# Nanobody substitutions against a Streptomyces DUF5133 domain-containing protein

The target is a DUF5133 domain-containing protein from Streptomyces.

Target sequence: MLRPHPTFLYNLLETHAELRDLQAREDSADVRRRLEDVSYTLCVSTGTRTPEAALAAAKALLAGVASQDDSLLAA

Starting nanobody, numbered sequentially along the chain: QVQLVESGGALVQPGGSLRLSCAASGFPISGTTVRWYRQAPGKEREWVAAISSQFRLTTYEDSVKGRFTISRDDARNTVYLQMNSLKPEDTAVYYCAARAWVPDPELGTFIEKWHWGQGTQVTVSS

In silico complex, binder last:
Amino acid sequence: MLRPHPTFLYNLLETHAELRDLQAREDSADVRRRLEDVSYTLCVSTGTRTPEAALAAAKALLAGVASQDDSLLAA
Amino acid sequence: QVQLVESGGALVQPGGSLRLSCAASGFPISGTTVRWYRQAPGKEREWVAAISSQFRLTTYEDSVKGRFTISRDDARNTVYLQMNSLKPEDTAVYYCAARAWVPDPELGTFIEKWHWGQGTQVTVSS
Repeated sequence: MLRPHPTFLYNLLETHAELRDLQAREDSADVRRRLEDVSYTLCVSTGTRTPEAALAAAKALLAGVASQDDSLLAA
Repeated sequence: QVQLVESGGALVQPGGSLRLSCAASGFPISGTTVRWYRQAPGKEREWVAAISSQFRLTTYEDSVKGRFTISRDDARNTVYLQMNSLKPEDTAVYYCAARAWVPDPELGTFIEKWHWGQGTQVTVSS
């Protein structure tokens, strides 16, 4: 994906946060696998090597798009 | 405008039931996690229940498990908390909160922000 759609990145951020919340309450092999999958997708989508860098990059990309496109801000 | 409005709070007798609503406007609730919290007089606000957006997974604080059910109606942009077998210790102001990701142009990033409603009073008393 050369330029991820803002909605796609937004949904990845929320999915990652949901899985982190769930892992904190009820850690399981399925939750860990899903979290790894989302983290990998974030890394690929942002061109980064770690989940932490991917999260930061996704947030920065969304911030840049939000300044150009009011429809994302209104959700 | 992002807004959450709770409703359905009332005075009920022990053993009774109530359904609380959390109506969202300004954003689609289908894309976010929604939580219910409650705050009794003189106590800190405590987490009660949560419903995820992507996995339709529900979680509950131990003291309400089996009595409370959180659900969502994406068509009405609303989350519900069905409260059964109510006890005096359930007396509290109930708040819903929803996570949204919002831009912070000064920092050049997108930050996690929890939006809160104003609360609805539930009183369980003889």

All the structures and binding effects described here are computed predictions, not measurements.

## Round 1: Trp101Pro

Trp101, in the binder's CDR3, lies against target residues Tyr10, Leu13, Glu14, Ala17 and Lys59, with a hydrogen bond to Glu14 and a backbone hydrogen bond to Tyr10. Basically, swapping it for proline pushes predicted binding sharply downward.

The variant has no reliable modelled pose, so the reason is an inference: proline cannot cover the surface an indole does, has no NH to donate, and may bend the loop. The starting design remains the parent.

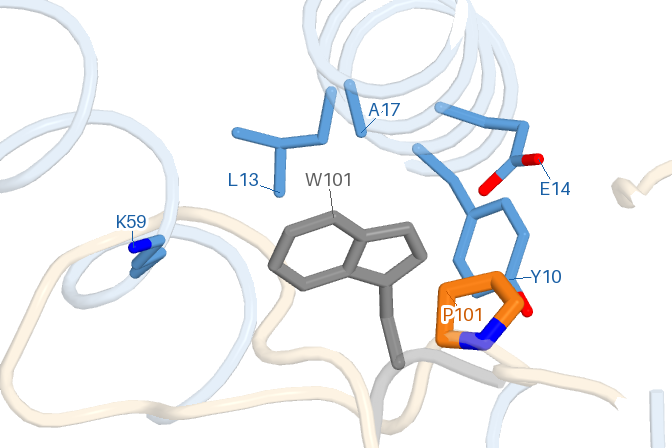
Trp101Pro laid onto the parent's pose near target Tyr10, Leu13, Glu14, Ala17 and Lys59, with the old side chain gray, the new one orange and target residues blue. The close-ups each come from a single predicted structure, whose polar contacts are dashed; the text goes by what most predictions agree on, which may be fewer bonds.

## Round 2: Thr33Leu

Thr33 in CDR1 hydrogen-bonds to the target's Glu14 through both backbone and side chain. With leucine here, predicted affinity decreases relative to the parent.

Leucine's placement is uncertain. It has no hydroxyl to offer the carboxylate, and a larger, greasy group probably sits poorly beside that charge. Threonine stays.

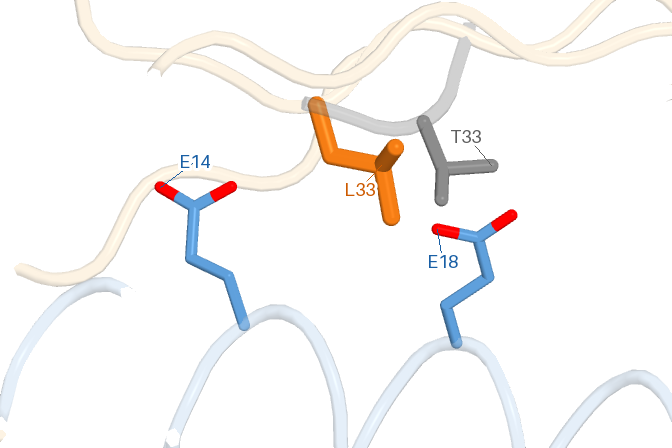
Thr33Leu with target Glu14 and Glu18.

## Round 3: Thr32Arg

Next door in CDR1, Thr32 only grazes the target's Glu14 and Glu18. Should the binder carry Thr32Arg, its affinity is expected to hold steady.

The arginine brushes target Glu14, Ala74 and Ala75 without forming a salt bridge, and the binder's Gln54 loses its packing against target Thr15. Simply putting a positive charge near acidic residues seems insufficient, and the substitution is not kept.

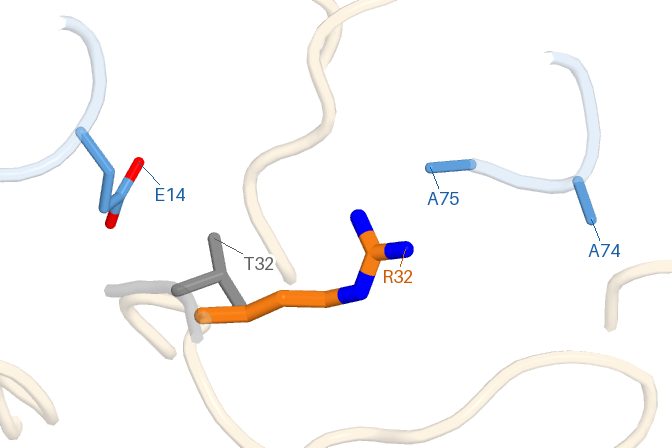
Thr32Arg with target Glu14, Ala74 and Ala75.

## Round 4: Trp101Tyr

Tyrosine replaces the CDR3 tryptophan that spans target Tyr10, Leu13, Glu14, Ala17 and Lys59. Carrying Trp101Tyr, the binder forms a weaker predicted interaction than the parent does.

No dependable pose emerges for the variant. Since both tyrosine and proline fall short, the site probably favors the indole's particular size and hydrogen-bond geometry, which a smaller aromatic ring cannot fully reproduce. Tryptophan stays.

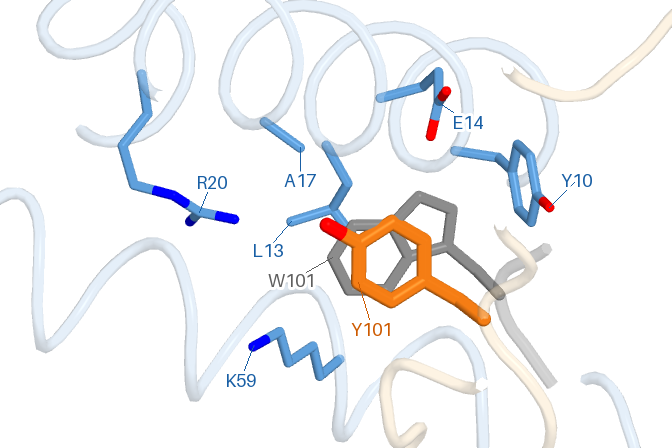
Trp101Tyr with target Tyr10, Leu13, Glu14, Ala17, Arg20 and Lys59.

## Round 5: Gly26Ile

Gly26 in CDR1 has no consistent contact with the target. In terms of predicted binding, Gly26Ile is neither a gain nor a loss.

Isoleucine finds no lasting partner either, so its extra hydrophobic surface presumably goes unused. The parent is unchanged.

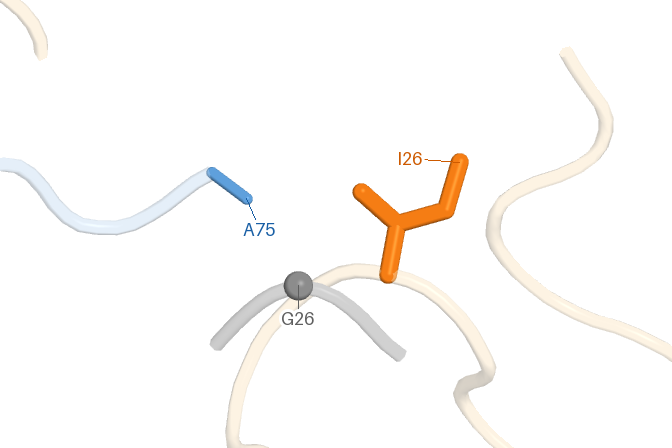
Gly26Ile with target Ala75.

## Round 6: Thr109Glu

Thr109 in CDR3 sits just within reach of the target's Lys59, Ala60 and Ala63. On the prediction, Thr109Glu goes down as probably a neutral change.

The glutamate rests against Lys59, but no salt bridge appears despite the opposite charges. Any benefit may be offset by the cost of drawing a carboxylate partly out of water. Threonine is retained.

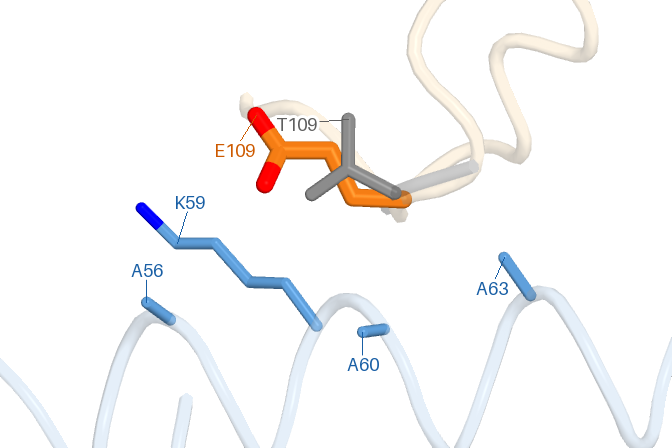
Thr109Glu with target Ala56, Lys59, Ala60 and Ala63.

## Round 7: Phe55Leu

Phe55 in CDR2 sets its ring against the target's Thr15, Leu19 and Arg34. Basically, Phe55Leu pushes predicted binding upward by a large margin.

Leucine keeps the Leu19 contact, gives up Thr15 and Arg34, and gains both packing and a backbone hydrogen bond with target Glu18. The neighboring binder residue Gln54 also picks up packing against target Glu14. A plausible reading is that the smaller side chain lets CDR2 settle closer to the helix while preserving a hydrophobic contact. This variant becomes the parent.

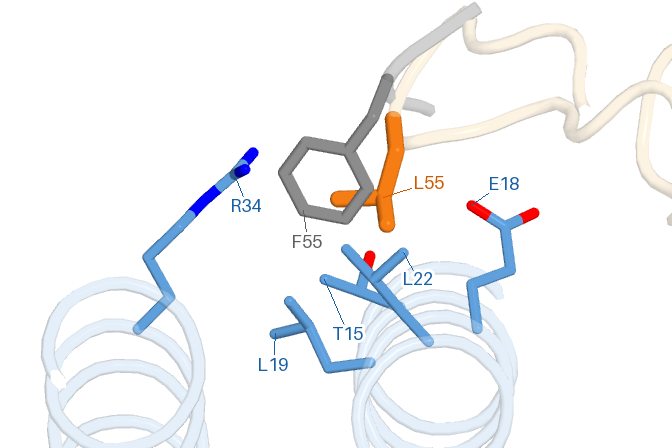
Phe55Leu with target Thr15, Glu18, Leu19, Leu22 and Arg34.

## Round 8: Gly108Phe

Gly108 in CDR3 makes only glancing contact with the target's Ala60 and Ala63. Following Gly108Phe, computed affinity is maintained at the level of the new parent.

Phenylalanine skims the same two alanines and target Ser67. A large ring generally pays off when it can be buried, and this one appears to find nowhere to tuck in. It is not carried forward.

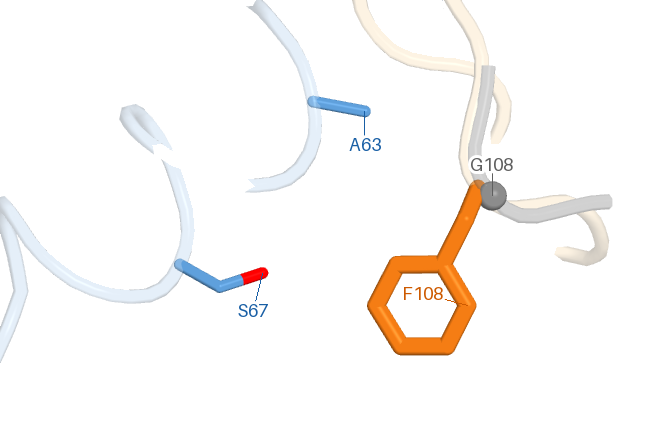
Gly108Phe with target Ala63 and Ser67.

## Round 9: Gln54Arg

In the current parent, Gln54 of CDR2 lies along target Asn11, Glu14, Thr15 and Glu18, with a hydrogen bond to Asn11 and a backbone hydrogen bond to Glu18. Should the binder carry arginine here, its affinity is predicted to stay about level.

Arginine preserves the packing and the backbone bond, loses the bond to Asn11, and forms no salt bridge with either glutamate. That suggests the backbone and a long side chain matter more here than the amide tip. Glutamine stays.

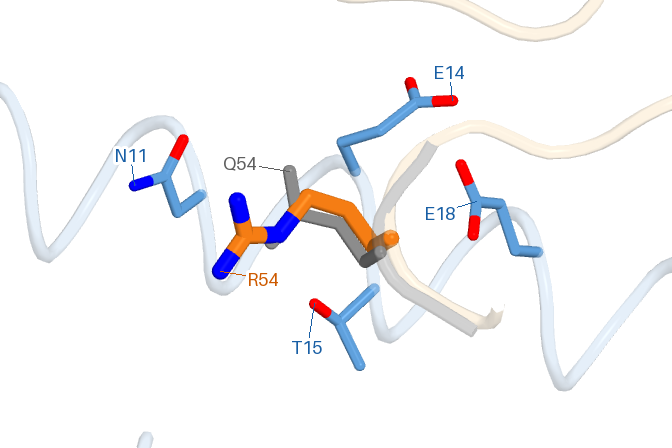
Gln54Arg with target Asn11, Glu14, Thr15 and Glu18.

## Round 10: Thr59Asp

The binder's Thr59, in CDR2, is by now only in faint contact with target Arg25. Carrying Thr59Asp, the binder forms a modelled interaction that roughly matches the parent's.

Aspartate does make a salt bridge with Arg25. Exposed ion pairs often bring little net benefit, because both partners are already well solvated, and that may be the case here. The substitution is left out.

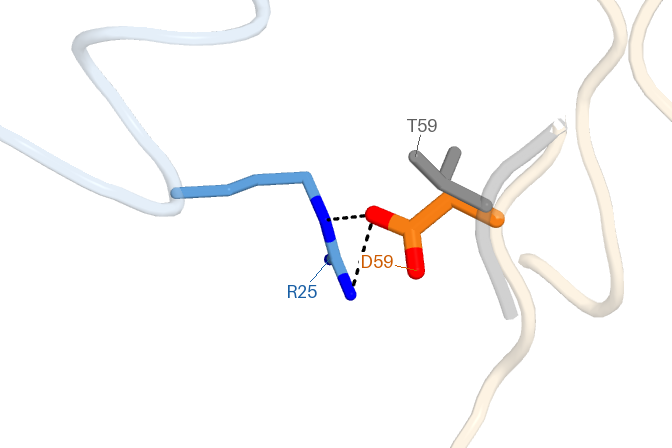
Thr59Asp with target Arg25.

## Round 11: Gly31Ile

Gly31 in CDR1 lightly touches the target's Tyr10 and Glu14. In terms of computed binding, Gly31Ile lands neither ahead of the parent nor behind it.

Isoleucine packs against Tyr10, and the contacts alone do not explain why that brings no gain. The parent keeps its glycine.

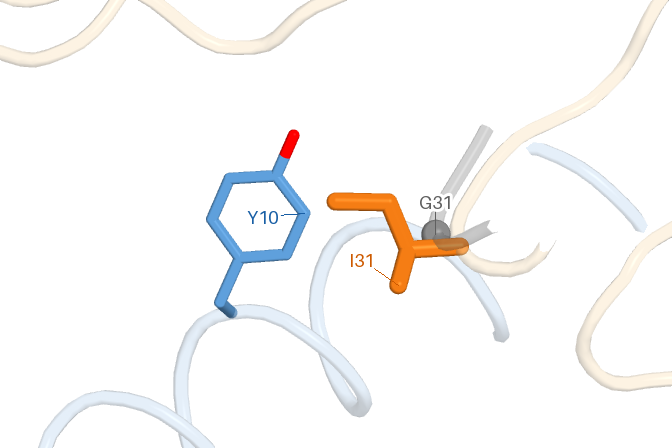
Gly31Ile with target Tyr10.

## Round 12: Arg99His

Arg99 in CDR3 forms salt bridges with both Glu14 and Asp21 of the target and lies over Ala17 between them. The prediction marks Arg99His as probably a much worse binder.

Histidine manages a hydrogen bond to Glu14, but both salt bridges disappear, and the binder's Trp101 loses its packing against Ala17. Being shorter and mostly uncharged at neutral pH, histidine likely cannot link two acids about two helical turns apart. Arginine stays.

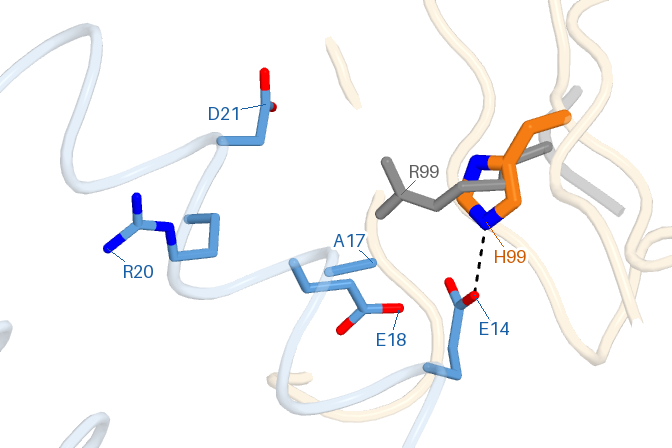
Arg99His with target Glu14, Ala17, Glu18, Arg20 and Asp21.

## Round 13: Gly108Leu

Leucine now replaces the CDR3 glycine that grazes target Ala60 and Ala63. Basically, Gly108Leu moves predicted binding neither up nor down.

Contact with both alanines remains marginal, so an aliphatic side chain seems to find no more purchase than the aromatic one. The parent is unchanged.

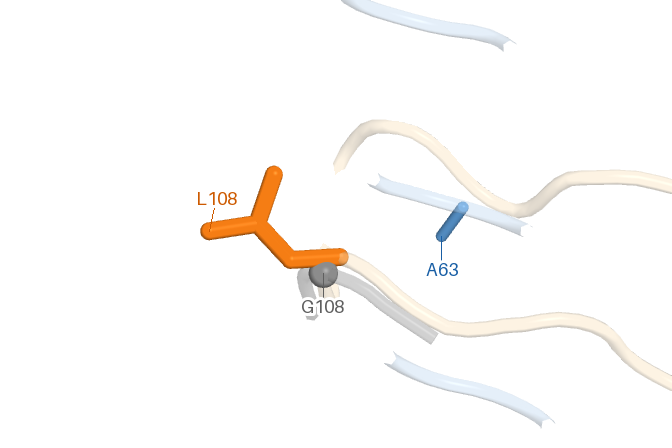
Gly108Leu with target Ala63.

## Round 14: Gly108Ser

The same binder glycine, at the fringe of target Ala60 and Ala63, is changed to a small polar residue. With the parent as reference, expected affinity is maintained.

Serine also just skims the alanines, while the binder's Pro103 loses its packing against target Ala66 at no evident cost. With aromatic, aliphatic and polar replacements all behaving alike, position 108 looks peripheral. Glycine is retained.

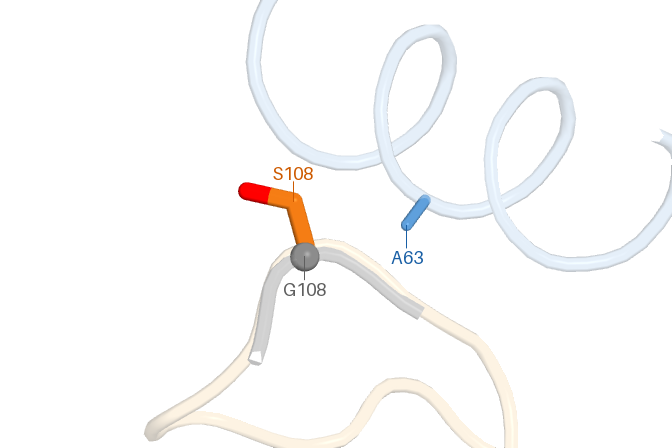
Gly108Ser with target Ala63.

## Round 15: Leu57Asn

Leu57 in CDR2 has only a light contact with target Leu22 in this parent. Should the binder carry Leu57Asn, its modelled affinity will hold steady.

Asparagine touches Leu22 just as lightly. Trading a hydrophobic residue for a polar one without penalty suggests that little surface is buried here. Leucine stays.

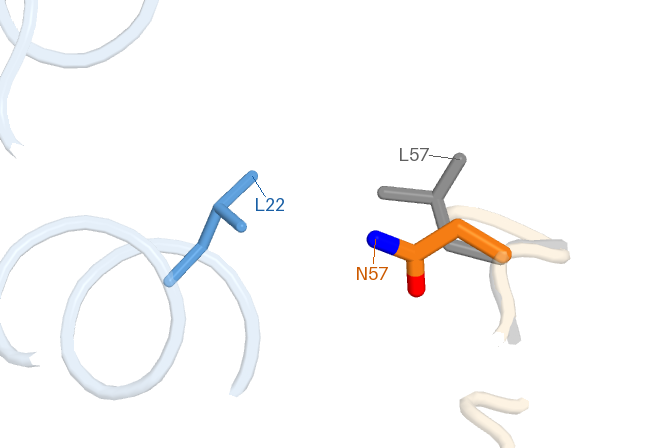
Leu57Asn with target Leu22.

## Round 16: Phe110Val

Phe110 in CDR3 rests against target Tyr10, Lys59, Leu62, Ala63 and Ala66, and its backbone hydrogen-bonds to the backbone of Lys59. Carrying Phe110Val, the binder forms a predicted interaction that is stronger than the parent's.

Valine keeps the packing against Lys59, Leu62 and Ala63 but loses the rest, including the backbone bond. Meanwhile, the binder's Trp101 gains packing against target Glu14. The shorter contact list does not itself explain the improvement, though a compact side chain may let CDR3 seat its tryptophan better. This variant, which also carries Phe55Leu, becomes the parent.

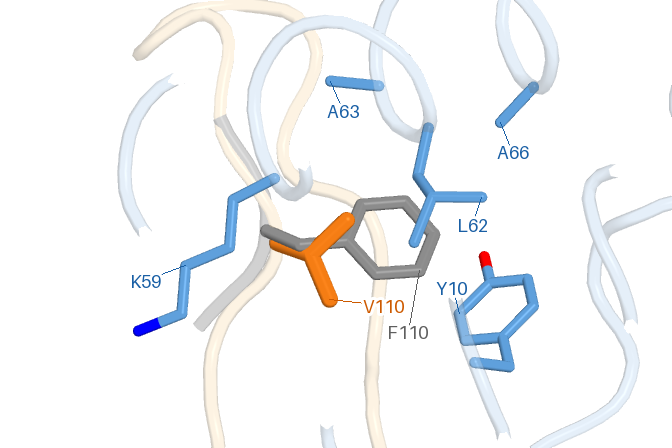
Phe110Val with target Tyr10, Lys59, Leu62, Ala63 and Ala66.

## Round 17: Thr33Arg

Thr33 in CDR1 now hydrogen-bonds to both Glu14 and Glu18 of the target, alongside its backbone bond to Glu14. In terms of predicted binding, Thr33Arg is a step backward from the parent.

The new arginine forms salt bridges with target Glu14 and Asp21 and leans on Glu18. Other contacts appear too: binder Phe27 with target Ala74, binder Gly31 with target Tyr10, and binder Trp101 with target Lys59. However, threonine's hydrogen bonds are gone, and the binder's Arg99 loses its Glu14 salt bridge and Ala17 packing, although it also escapes the like charge of target Arg20.

The two arginines probably compete for the same acids. Taken with the leucine result, this points to a preference for a small hydrogen-bonding residue, and threonine stays.

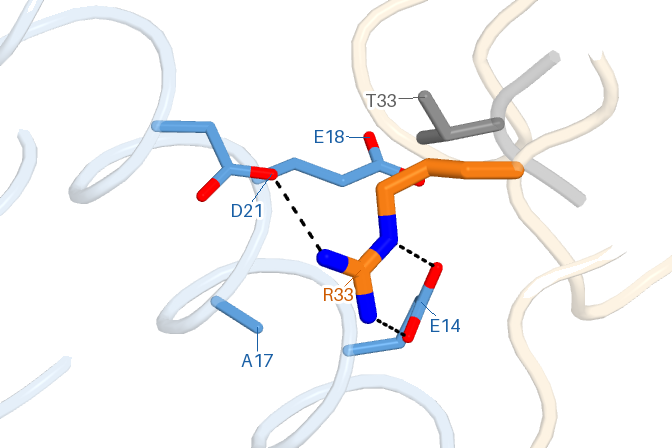
Thr33Arg with target Glu14, Ala17, Glu18 and Asp21.

## Round 18: Arg99Tyr

Arg99 in CDR3 bridges target Glu14 and Asp21 and covers Ala17, while sitting close to the target's positively charged Arg20. The computed verdict on Arg99Tyr is that it probably makes a far worse binder.

Tyrosine packs against Glu14 and hydrogen-bonds to it, but replaces neither salt bridge. The binder also loses Trp101's contact with target Ala17 and Glu112's salt bridge with target Arg20, while its Leu57 gains packing against target Leu22. As with histidine, a neutral hydrogen bond seems a poor substitute for a charge that reaches both acids. Arginine is retained.

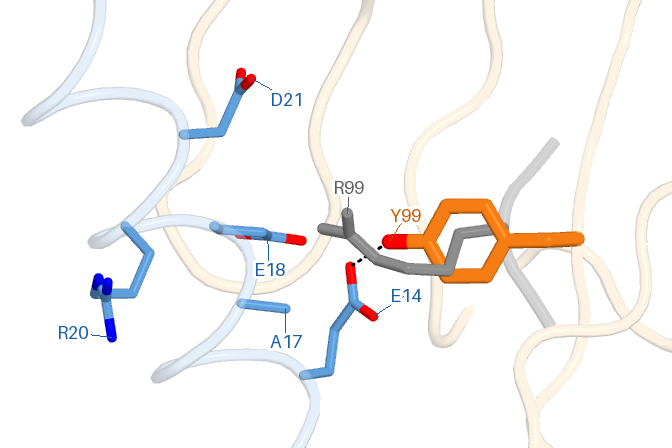
Arg99Tyr with target Glu14, Ala17, Glu18, Arg20 and Asp21.

## The resulting design

The best design overall carries Phe55Leu and Phe110Val. It is predicted to bind far better than the starting nanobody, and its interface is modelled with confidence.

Final sequence: QVQLVESGGALVQPGGSLRLSCAASGFPISGTTVRWYRQAPGKEREWVAAISSQLRLTTYEDSVKGRFTISRDDARNTVYLQMNSLKPEDTAVYYCAARAWVPDPELGTVIEKWHWGQGTQVTVSS

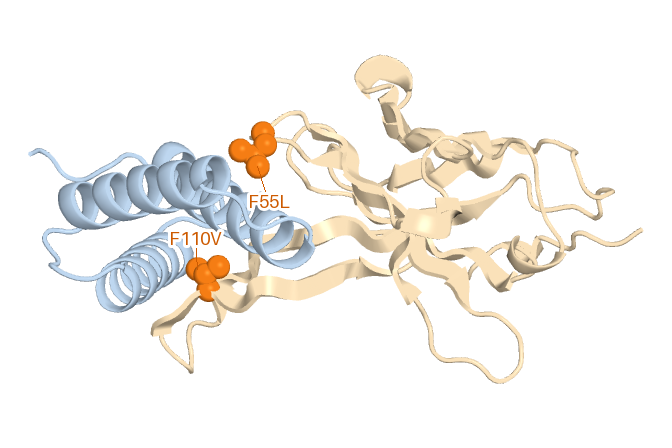
The whole final complex, with the target pale blue, the binder pale orange and the side chains from Phe55Leu and Phe110Val as orange spheres.

## What this target wants from a binder

The predictions favor a binder that engages the target's acidic helical stripe of Glu14, Glu18 and Asp21. On the binder, that means a long, positive arginine at 99 to reach Glu14 and Asp21, and a small hydroxyl-bearing threonine at 33 to bond with Glu14 and Glu18. Tryptophan at 101 covers the adjoining target surface of Tyr10, Leu13 and Ala17 while also bonding to Glu14. Every replacement tried at these three positions lowers predicted binding.

At binder positions 55 and 110, the predictions prefer compact aliphatic side chains to phenylalanine. Leu55 meets target Leu19 and joins binder Ser53 and Gln54 in making backbone hydrogen bonds to Glu18, while Val110 rests on target Lys59, Leu62 and Ala63.

The models argue against removing the charge at binder position 99, shrinking the indole at 101, or crowding 33 with a hydrophobe or a second arginine. The substitutions tried at 26, 31, 32, 54, 57, 59, 108 and 109 make little predicted difference, even when they add a contact or a salt bridge. Fit around the central contacts appears to count for more than extra contacts at the rim.